Side-chain edits in a minibinder against dCTP deaminase

The starting design is a 90-residue minibinder that lays a four-stranded sheet against helices and a loop of its target, the dUMP-forming dCTP deaminase.

Target sequence: MILSDQDILARLADGDLAIEPLEDVDLQVQPASVDVRLGRRFLEFERANVPCIHPNREDEVDEYVTETVVEDGDEFILHPGDFVLGTTKERVEVPRDLVAQVEGRSSLGRLAVVVHATAGFIDPGFNGRVTLELSNLGKVPVALTPEMRISQLVFTELTSPADRPYGDERGSKYQDQDGPQASRIRGDREFGGTQ

Starting design: GNKMSKEMIEVVKRALKKFAKGKEYKEMEMNDAVIIHDKDFVILVEKVGDNLYVIVYDLETGEKYEYKISAELPLEEIEEELEEIFDKFR

In silico complex, binder last:
Amino acid sequence: MILSDQDILARLADGDLAIEPLEDVDLQVQPASVDVRLGRRFLEFERANVPCIHPNREDEVDEYVTETVVEDGDEFILHPGDFVLGTTKERVEVPRDLVAQVEGRSSLGRLAVVVHATAGFIDPGFNGRVTLELSNLGKVPVALTPEMRISQLVFTELTSPADRPYGDERGSKYQDQDGPQASRIRGDREFGGTQ
Amino acid sequence: GNKMSKEMIEVVKRALKKFAKGKEYKEMEMNDAVIIHDKDFVILVEKVGDNLYVIVYDLETGEKYEYKISAELPLEEIEEELEEIFDKFR
């Protein structure tokens, strides 16, 4: 079942669901979701120096990403055709009996900015800042300001607590994430990893 | 802004502690709000502008109750208003 605002408030008070900081409960807790704010760190992908990404090669991912940190009062300009990784300002801890999903905000969708988490779910046991996959599908650059409400989190109750949660027990790739991280596809079992 | 002063947070917590006497409850403190969860209720006390909003969710009935207190009142009067509100749910 999807958690309503009162369910979200109850779980926040219990302390097993955490969204920190949650600086404006009235604004951020919505009828069936929590609005989350944009962090300051972005990973941009360099286009000209790599002819092809080979997911099974050890060092290719790191060589074509660049981190940008946006200063106070500044904006991140998302140009048409750009794809960047950001994170939420908030750290999120998901208990074993919930799963979370990142959903876009219609206001940004109407500016042709898509906020997308292609994995779909934030697993039970996750703790960290949530990765945001930001794309501009329009024809005009869009300025993104740190701390703007960028997406929303929907929480769904599992029928039973997850026995194998996200975290150190599973060798999970993005646990305790503080800033955006490039793909760790090399950790997948078909490429010699444990996932 | 909407931030609750340390003194106001303590008044809110004190009123909630009196209400929850003899019951187990969890509480979470934030910049602009205090949230309480016991088996019967979720209670949000939130400062918005010059007002303190008290929202009580009855978990058995699913009903919501909302009250407004001026945040500019003396803290002693705020505590009394909170206690009167919470007494409705005993």
């Amino acid at each position: 079942m999807i958690l309503s605002d009162q369910d979200i408030l109850a779980r926040l008070a219990d302390g097993d669901l955490a969204i920190e900081p949650l600086e404006d409960v009235d604004l951020q807790v919505q009828p069936a979701s929590v609005d989350v704010r944009l962090g300051r760190r972005f990973l941009e992908f360099e286009r000209a120096n790599v002819p092809c990404i080979h997911p099974n090669r050890e060092d290719e991912v790191d060589e074509y990403v660049t981190e940008t940190v946006v200063e106070d009062g500044d904006e991140f300009i998302l140009h048409p055709g750009d794809f960047v990784l950001g994170t939420t300002k908030e750290r999120v801890e998901v208990p074993r009996d919930l799963v979370a999903q990142v959903e876009g905000r219609s206001s940004l969708g109407r500016l042709a900015v898509v906020v997308h988490a292609t994995a779909g779910f934030i697993d039970p046991g996750f703790n960290g800042r949530v990765t945001l996959e930001l794309s501009n599908l329009g024809k005009v650059p869009v300025a993104l300001t740190p701390e703007m409400r960028i997406s929303q989190l929907v929480f769904t109750e599992l029928t039973s607590p997850a026995d194998r949660p996200y975290g150190d027990e599973r060798g999970s790739k993005y646990q305790d994430q503080d800033g955006p991280q490039a793909s760790r596809i090399r950790g997948d079992r078909e490429f010699g990893g444990t996932q | 802004g909407n931030k609750m002063s340390k003194e106001m947070i303590e008044v809110v917590k004190r009123a909630l502690k009196k209400f929850a006497k003899g019951k187990e409850y969890k509480e979470m403190e934030m910049n602009d709000a205090v949230i309480i969860h016991d088996k019967d209720f979720v209670i949000l006390v939130e400062k918005v502008g010059d007002n303190l909003y008290v929202i009580v969710y009855d978990l058995e009935t699913g009903e919501k109750y909302e009250y407004k207190i001026s945040a500019e009142l003396p803290l002693e009067e705020i505590e009394e208003e909170l206690e009167e509100i919470f007494d409705k749910f005993r």

Binder Met28, Met30, Ile35, Val42, Leu44 and Tyr57 cover a mostly nonpolar patch formed by target Leu9, Ala10, Leu12, Ala13, Leu22 and Val25. Around it, binder Lys26 and His37 meet target Asp14, while binder Asp32, Glu46 and Val48 face the stretch from target Asp24 to Asp26. All structures and effects on binding here come from computation, not experiment. Each mutant is built from and compared with the incumbent, the best design so far.

1. What does Y57V do on strand 4? Result: The mutant comes out behind in the prediction. Binder Tyr57 rests against target Gln6 and Leu9, and the short valine probably cannot cover the same surface. The mutant has no reliably modelled pose, so its contacts are unknown.

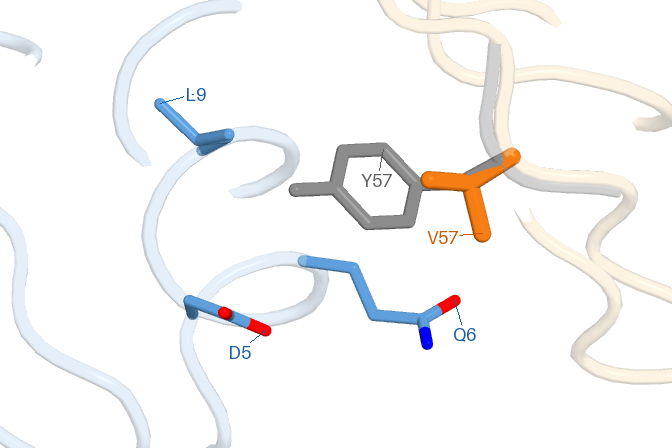
Y57V overlaid on the incumbent's pose near target Asp5, Gln6 and Leu9, with the old side chain gray, the new one orange and target residues blue. The close-ups each come from a single predicted structure, whose polar contacts are dashed; the description keeps to bonds found in a majority of the models.

2. How does the loop edit D32N fare? Result: Predicted affinity decreases. Binder Asp32 lies near the similarly charged target Asp24, so a neutral amide might ease repulsion. Yet the mutant cannot be placed with confidence, and the contacts leave the loss unexplained.

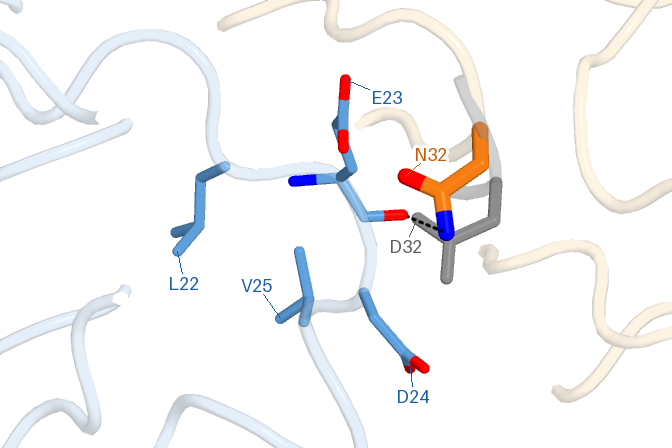
D32N beside target Leu22, Glu23, Asp24 and Val25.

3. What follows from D32L+I35K+V42L+E46I, across the loop and strands 2 and 3? Result: The set is expected to hurt. In the incumbent, Ile35 and Val42 cover target Leu9 and nearby alanines, and binder Glu46 hydrogen-bonds to the backbone of target Asp26. Lysine may bury a charge and isoleucine cannot make that bond, but the pose is uncertain and no edit is isolated.

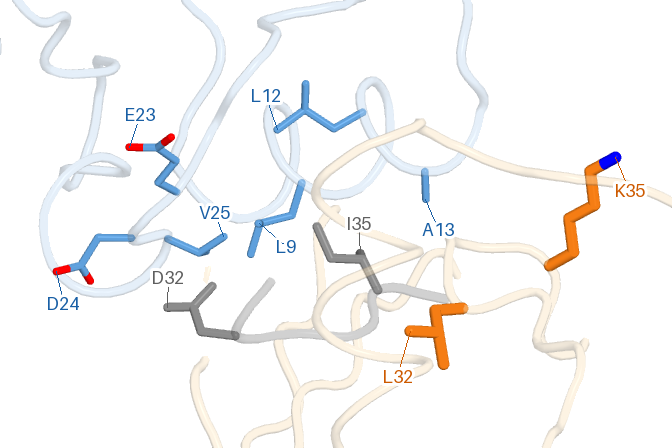
I35K and D32L overlaid on the incumbent's pose near target Leu9, Ala13 and Asp24.

4. What happens with M28K on strand 1? Result: Predicted affinity increases greatly, and the mutant becomes the incumbent. Like methionine, binder Lys28 lies against target Leu12 and Ala13, but it adds a salt bridge to target Glu20. Its hydrocarbon stem and charged tip appear to suit this border between nonpolar and acidic surface. Binder Asp32 also gains contact with target Asp24 and a hydrogen bond to the Val25 backbone.

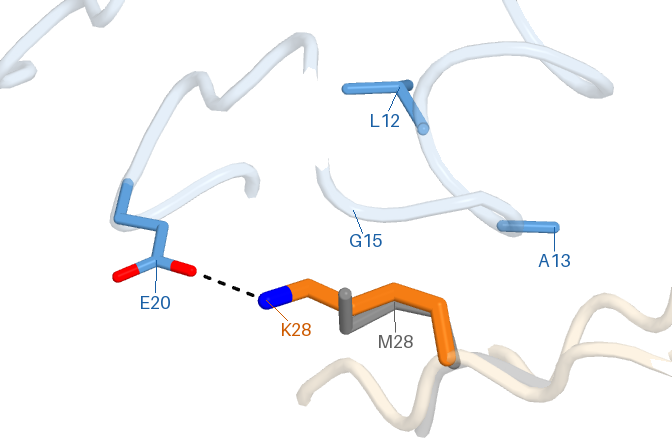
M28K with target Leu12, Ala13 and Glu20.

5. How does E27M+D32N+I36S+I55K compare? Result: It comes out ahead in the prediction, and all four edits carry forward. On strand 4, binder Lys55 forms a salt bridge with target Asp26, where isoleucine has no lasting contact. Binder Asn32 hydrogen-bonds to the target backbone at Glu23 instead of Val25, which binder Glu46 now engages. Binder positions 27 and 36 only graze target Ala13, and some contacts lapse, including binder Met30 against target Leu12. The salt bridge plausibly contributes, though its share cannot be separated.

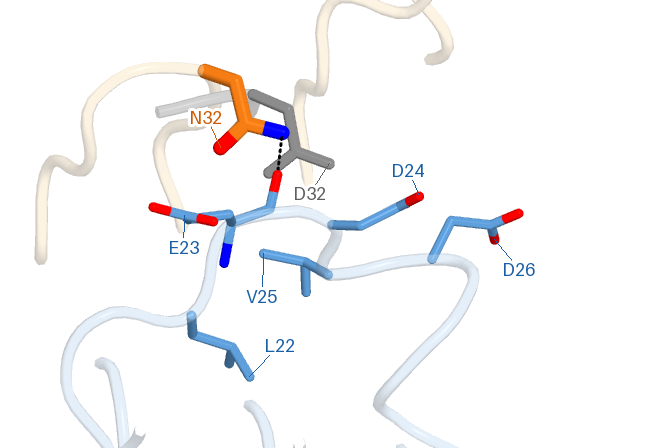
D32N with target Leu22 through Asp26.

6. What does returning to methionine with K28M do? Result: Predicted affinity decreases. Binder Met28 keeps the packing against target Leu12 and Ala13 but loses the salt bridge to Glu20, which points to charge as lysine's advantage.

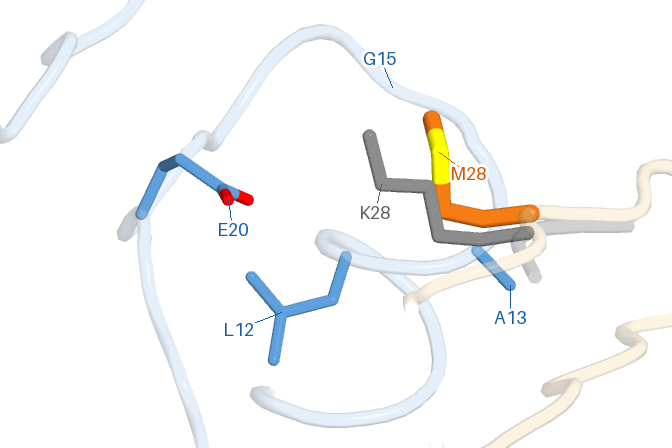
K28M with target Leu12, Ala13 and Glu20.

7. What is the effect of S36N on strand 2? Result: The prediction is essentially level, and binder Ser36 stays. Either residue only brushes target Ala13, so the swap probably has little to act on.

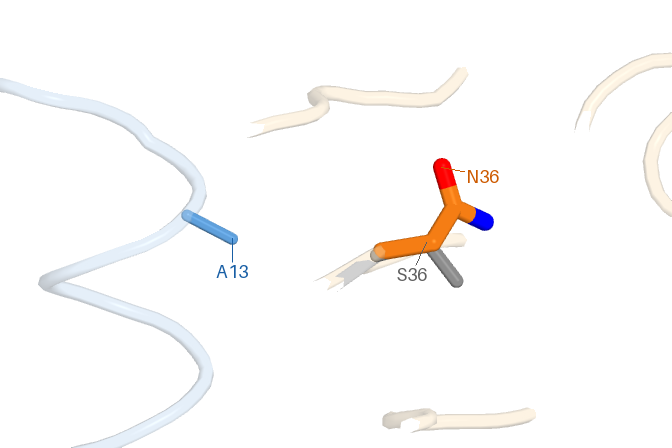
S36N beside target Ala13.

8. Where does K26T+K28E+E46D+K55H land? Result: It falls far behind in the prediction. The edits remove the binder lysines that pair with target Glu20 and Asp26, replace the one touching target Asp14, and shorten binder Glu46, which reaches the target backbone. Lost charge pairing and repulsion from target Glu20 are plausible causes, but with no dependable pose and several edits at once, neither is established.

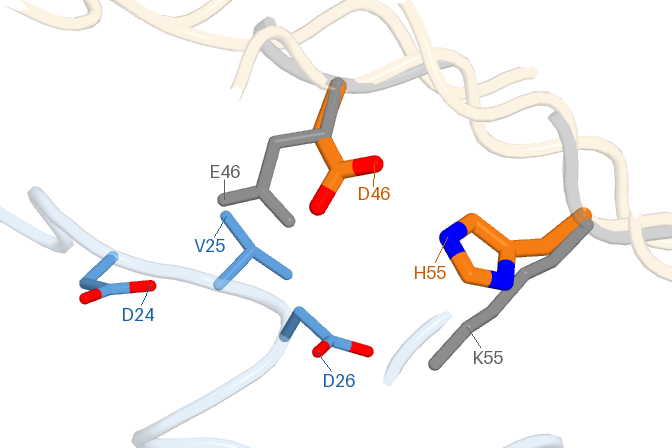
E46D and K55H overlaid on the incumbent's pose near target Asp24, Val25 and Asp26.

9. What about K28F+N32G+H37N+V42T? Result: Predicted affinity decreases sharply. The binder gives up the side chains that pair with target Glu20 and hydrogen-bond to target Asp14 and the Glu23 backbone. Threonine also brings a hydroxyl to the position facing nonpolar target Leu9 and Ala10. Any of these could matter, and the mutant's placement is unresolved.

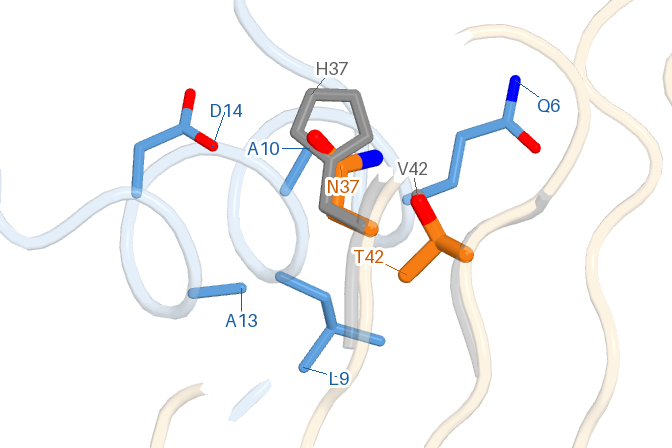
V42T and H37N overlaid on the incumbent's pose near target Leu9, Ala10 and Asp14.

10. How does K26V on strand 1 fare? Result: The edit is expected to hurt. Binder Lys26 leans on target Asp14, whereas valine contacts target Ala13 instead. A positive charge leaves the neighbourhood of an acid and a branched side chain arrives, and this mutant alone cannot distinguish the two effects.

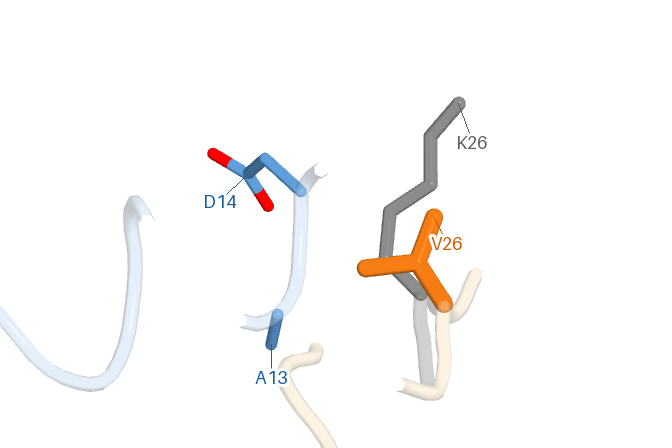
K26V with target Ala13 and Asp14.

11. What does Y57R do? Result: The mutant comes out far behind in the prediction. Arginine is long enough to replace binder Tyr57 against target Gln6 and Leu9, but no trustworthy pose emerges. A flexible, charged chain seems a poor substitute for a flat ring there, even on an acidic target.

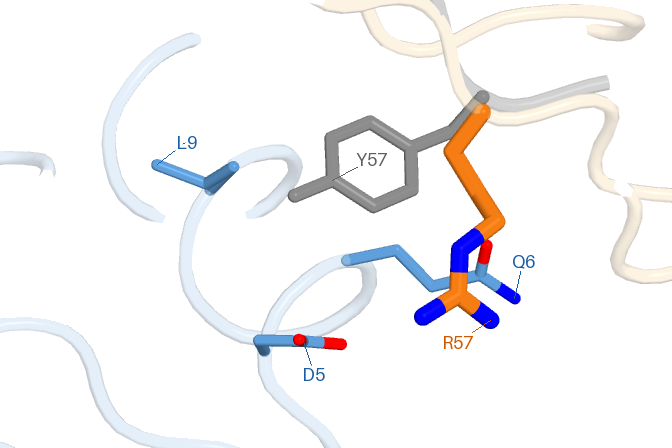
Y57R overlaid on the incumbent's pose near target Asp5, Gln6 and Leu9.

12. What comes of V48K on strand 3? Result: The edit is expected to help, and it joins the incumbent. Binder Val48 by now has no persistent target contact, while lysine forms salt bridges with target Asp24 and Asp26. Its reach and charge probably suit this acidic cluster. Binder Asn32 also gains a hydrogen bond to the backbone of target Leu22 and packing against Glu23, and binder Glu46 settles against target Asp24.

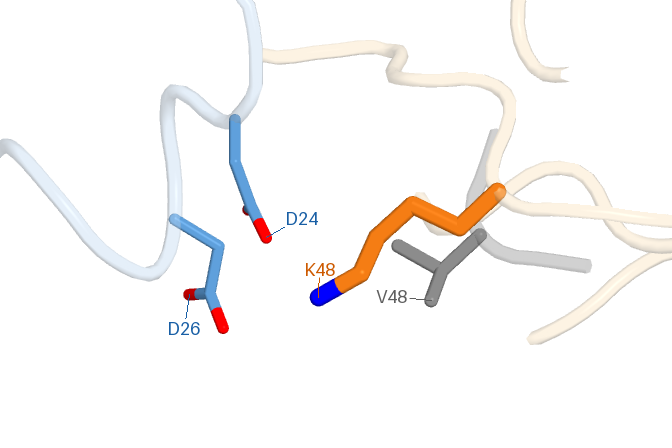
V48K with target Asp24 and Asp26.

13. How does K26G compare? Result: Predicted affinity is about unchanged, and binder Lys26 stays. Glycine hardly reaches the target, but binder Met27 gains a backbone-to-backbone hydrogen bond with target Ala13, and binder His37 presses against target Asp14. These gains may offset the missing side chain in a way that valine does not allow.

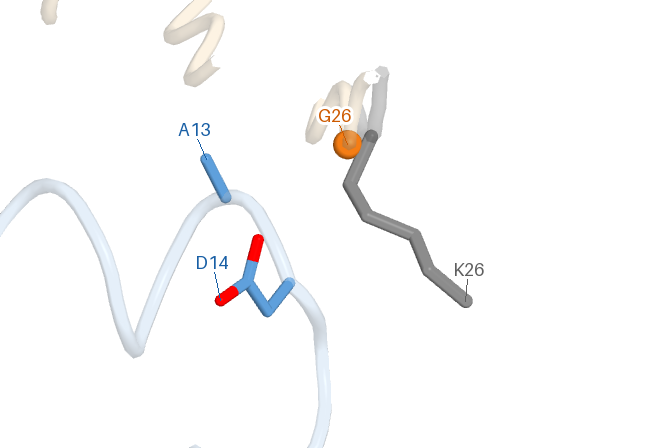
K26G with target Ala13 and Asp14.

14. What happens with Y57H? Result: The prediction is a near tie, and the incumbent keeps Tyr57. Histidine lies against target Gln6 and Leu9 as tyrosine does. Set beside valine and arginine, this suggests that an aromatic ring is what matters and that the hydroxyl is dispensable.

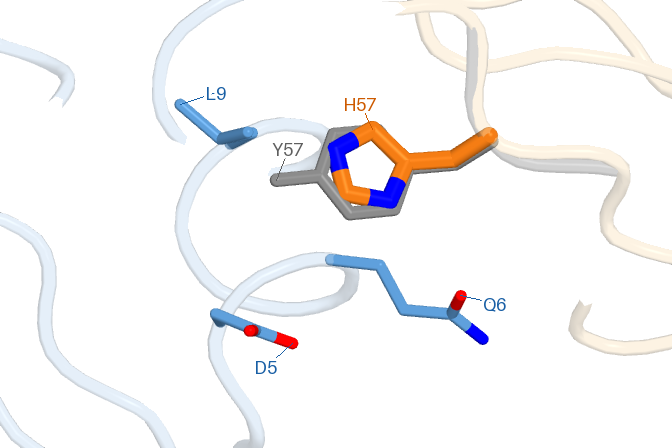
Y57H with target Asp5, Gln6 and Leu9.

15. What is the effect of E46G on strand 3? Result: Predicted affinity decreases. Although binder Glu46 sits near the like charge of target Asp24, it packs against that residue and Val25 and hydrogen-bonds to the target backbone at Val25 and Asp26. Glycine loses all this, and binder Asn32 loses its bond to target Leu22. Those contacts apparently outweigh the repulsion.

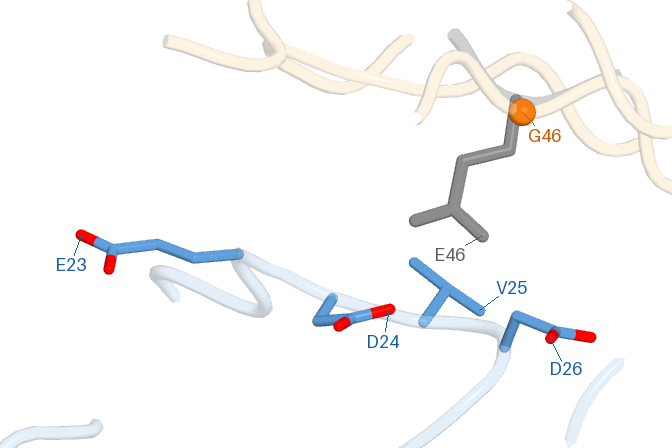
E46G with target Glu23, Asp24, Val25 and Asp26.

16. Where does H37D on strand 2 land? Result: It comes out behind in the prediction. Both side chains touch target Ala10, but aspartate trades histidine's hydrogen bond with target Asp14 for a negative charge beside it. The lost bond and the repulsion probably both contribute.

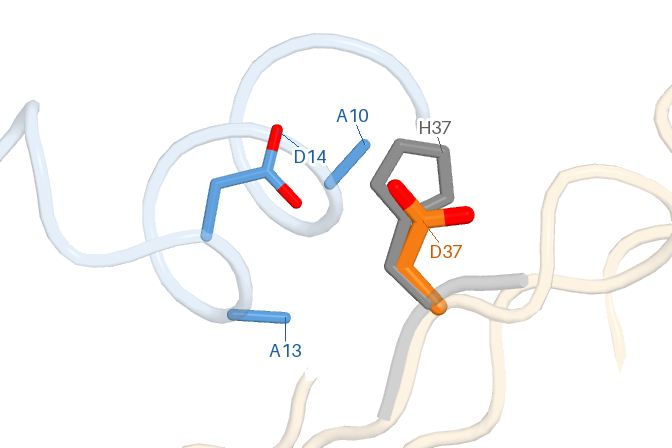
H37D with target Ala10, Ala13 and Asp14.

17. What does the loop edit E72K do? Result: Predicted affinity holds about steady, and the edit is not kept. Neither residue at binder position 72 makes sustained contact with the target, suggesting that added positive charge needs a partner within reach.

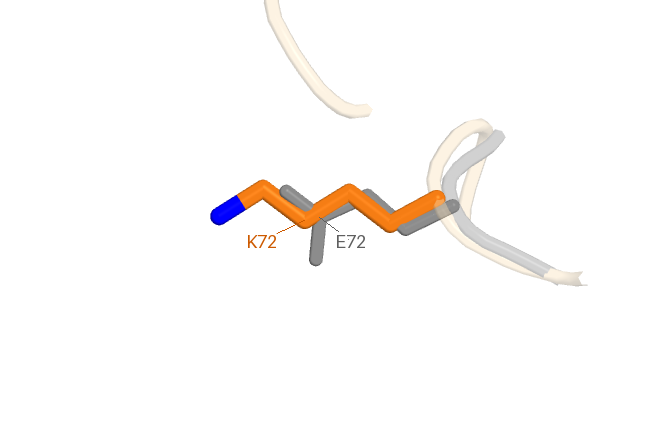
E72K, with no target residue close enough to be drawn.

The best design overall is mutant 12, which carries E27M+M28K+D32N+I36S+V48K+I55K. It comes out far ahead of the start in the prediction, with a confidently modelled interface.

Final design: GNKMSKEMIEVVKRALKKFAKGKEYKMKEMNNAVISHDKDFVILVEKKGDNLYVKVYDLETGEKYEYKISAELPLEEIEEELEEIFDKFR

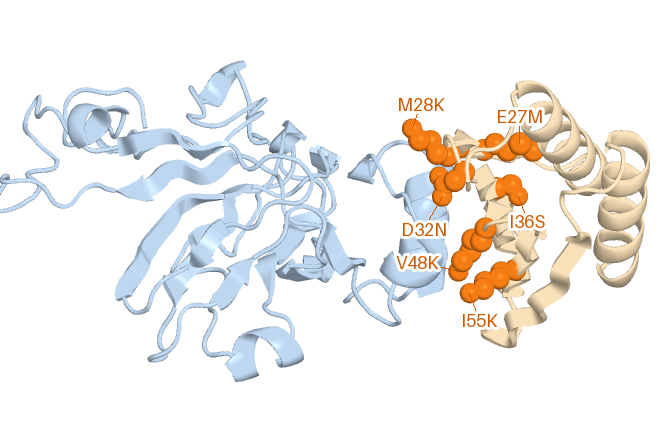
The final complex, with the target pale blue, the binder pale orange and side chains that differ from the start as orange spheres.

Against this target, the predictions favor a nonpolar centre bordered by well-placed positive charges. Binder Met30, Ile35, Val42 and Leu44 cover the target's leucines, alanines and Val25, though none is tested alone. An aromatic ring, tyrosine or histidine, suits binder position 57 over target Gln6 and Leu9. Lysine is favored at binder position 28, facing target Glu20, and at 48, facing target Asp24 and Asp26. Binder Lys55 and Asn32 also make polar contacts, but are favored only as part of a set. Binder position 37 prefers a hydrogen-bond partner for target Asp14, such as histidine, and 46 a side chain that reaches the target backbone, such as glutamate.

On the binder, the predictions argue against valine or arginine at 57, valine at 26, aspartate at 37 and glycine at 46. They also disfavor combinations that strip away the salt-bridging lysines or put polar groups into the nonpolar centre.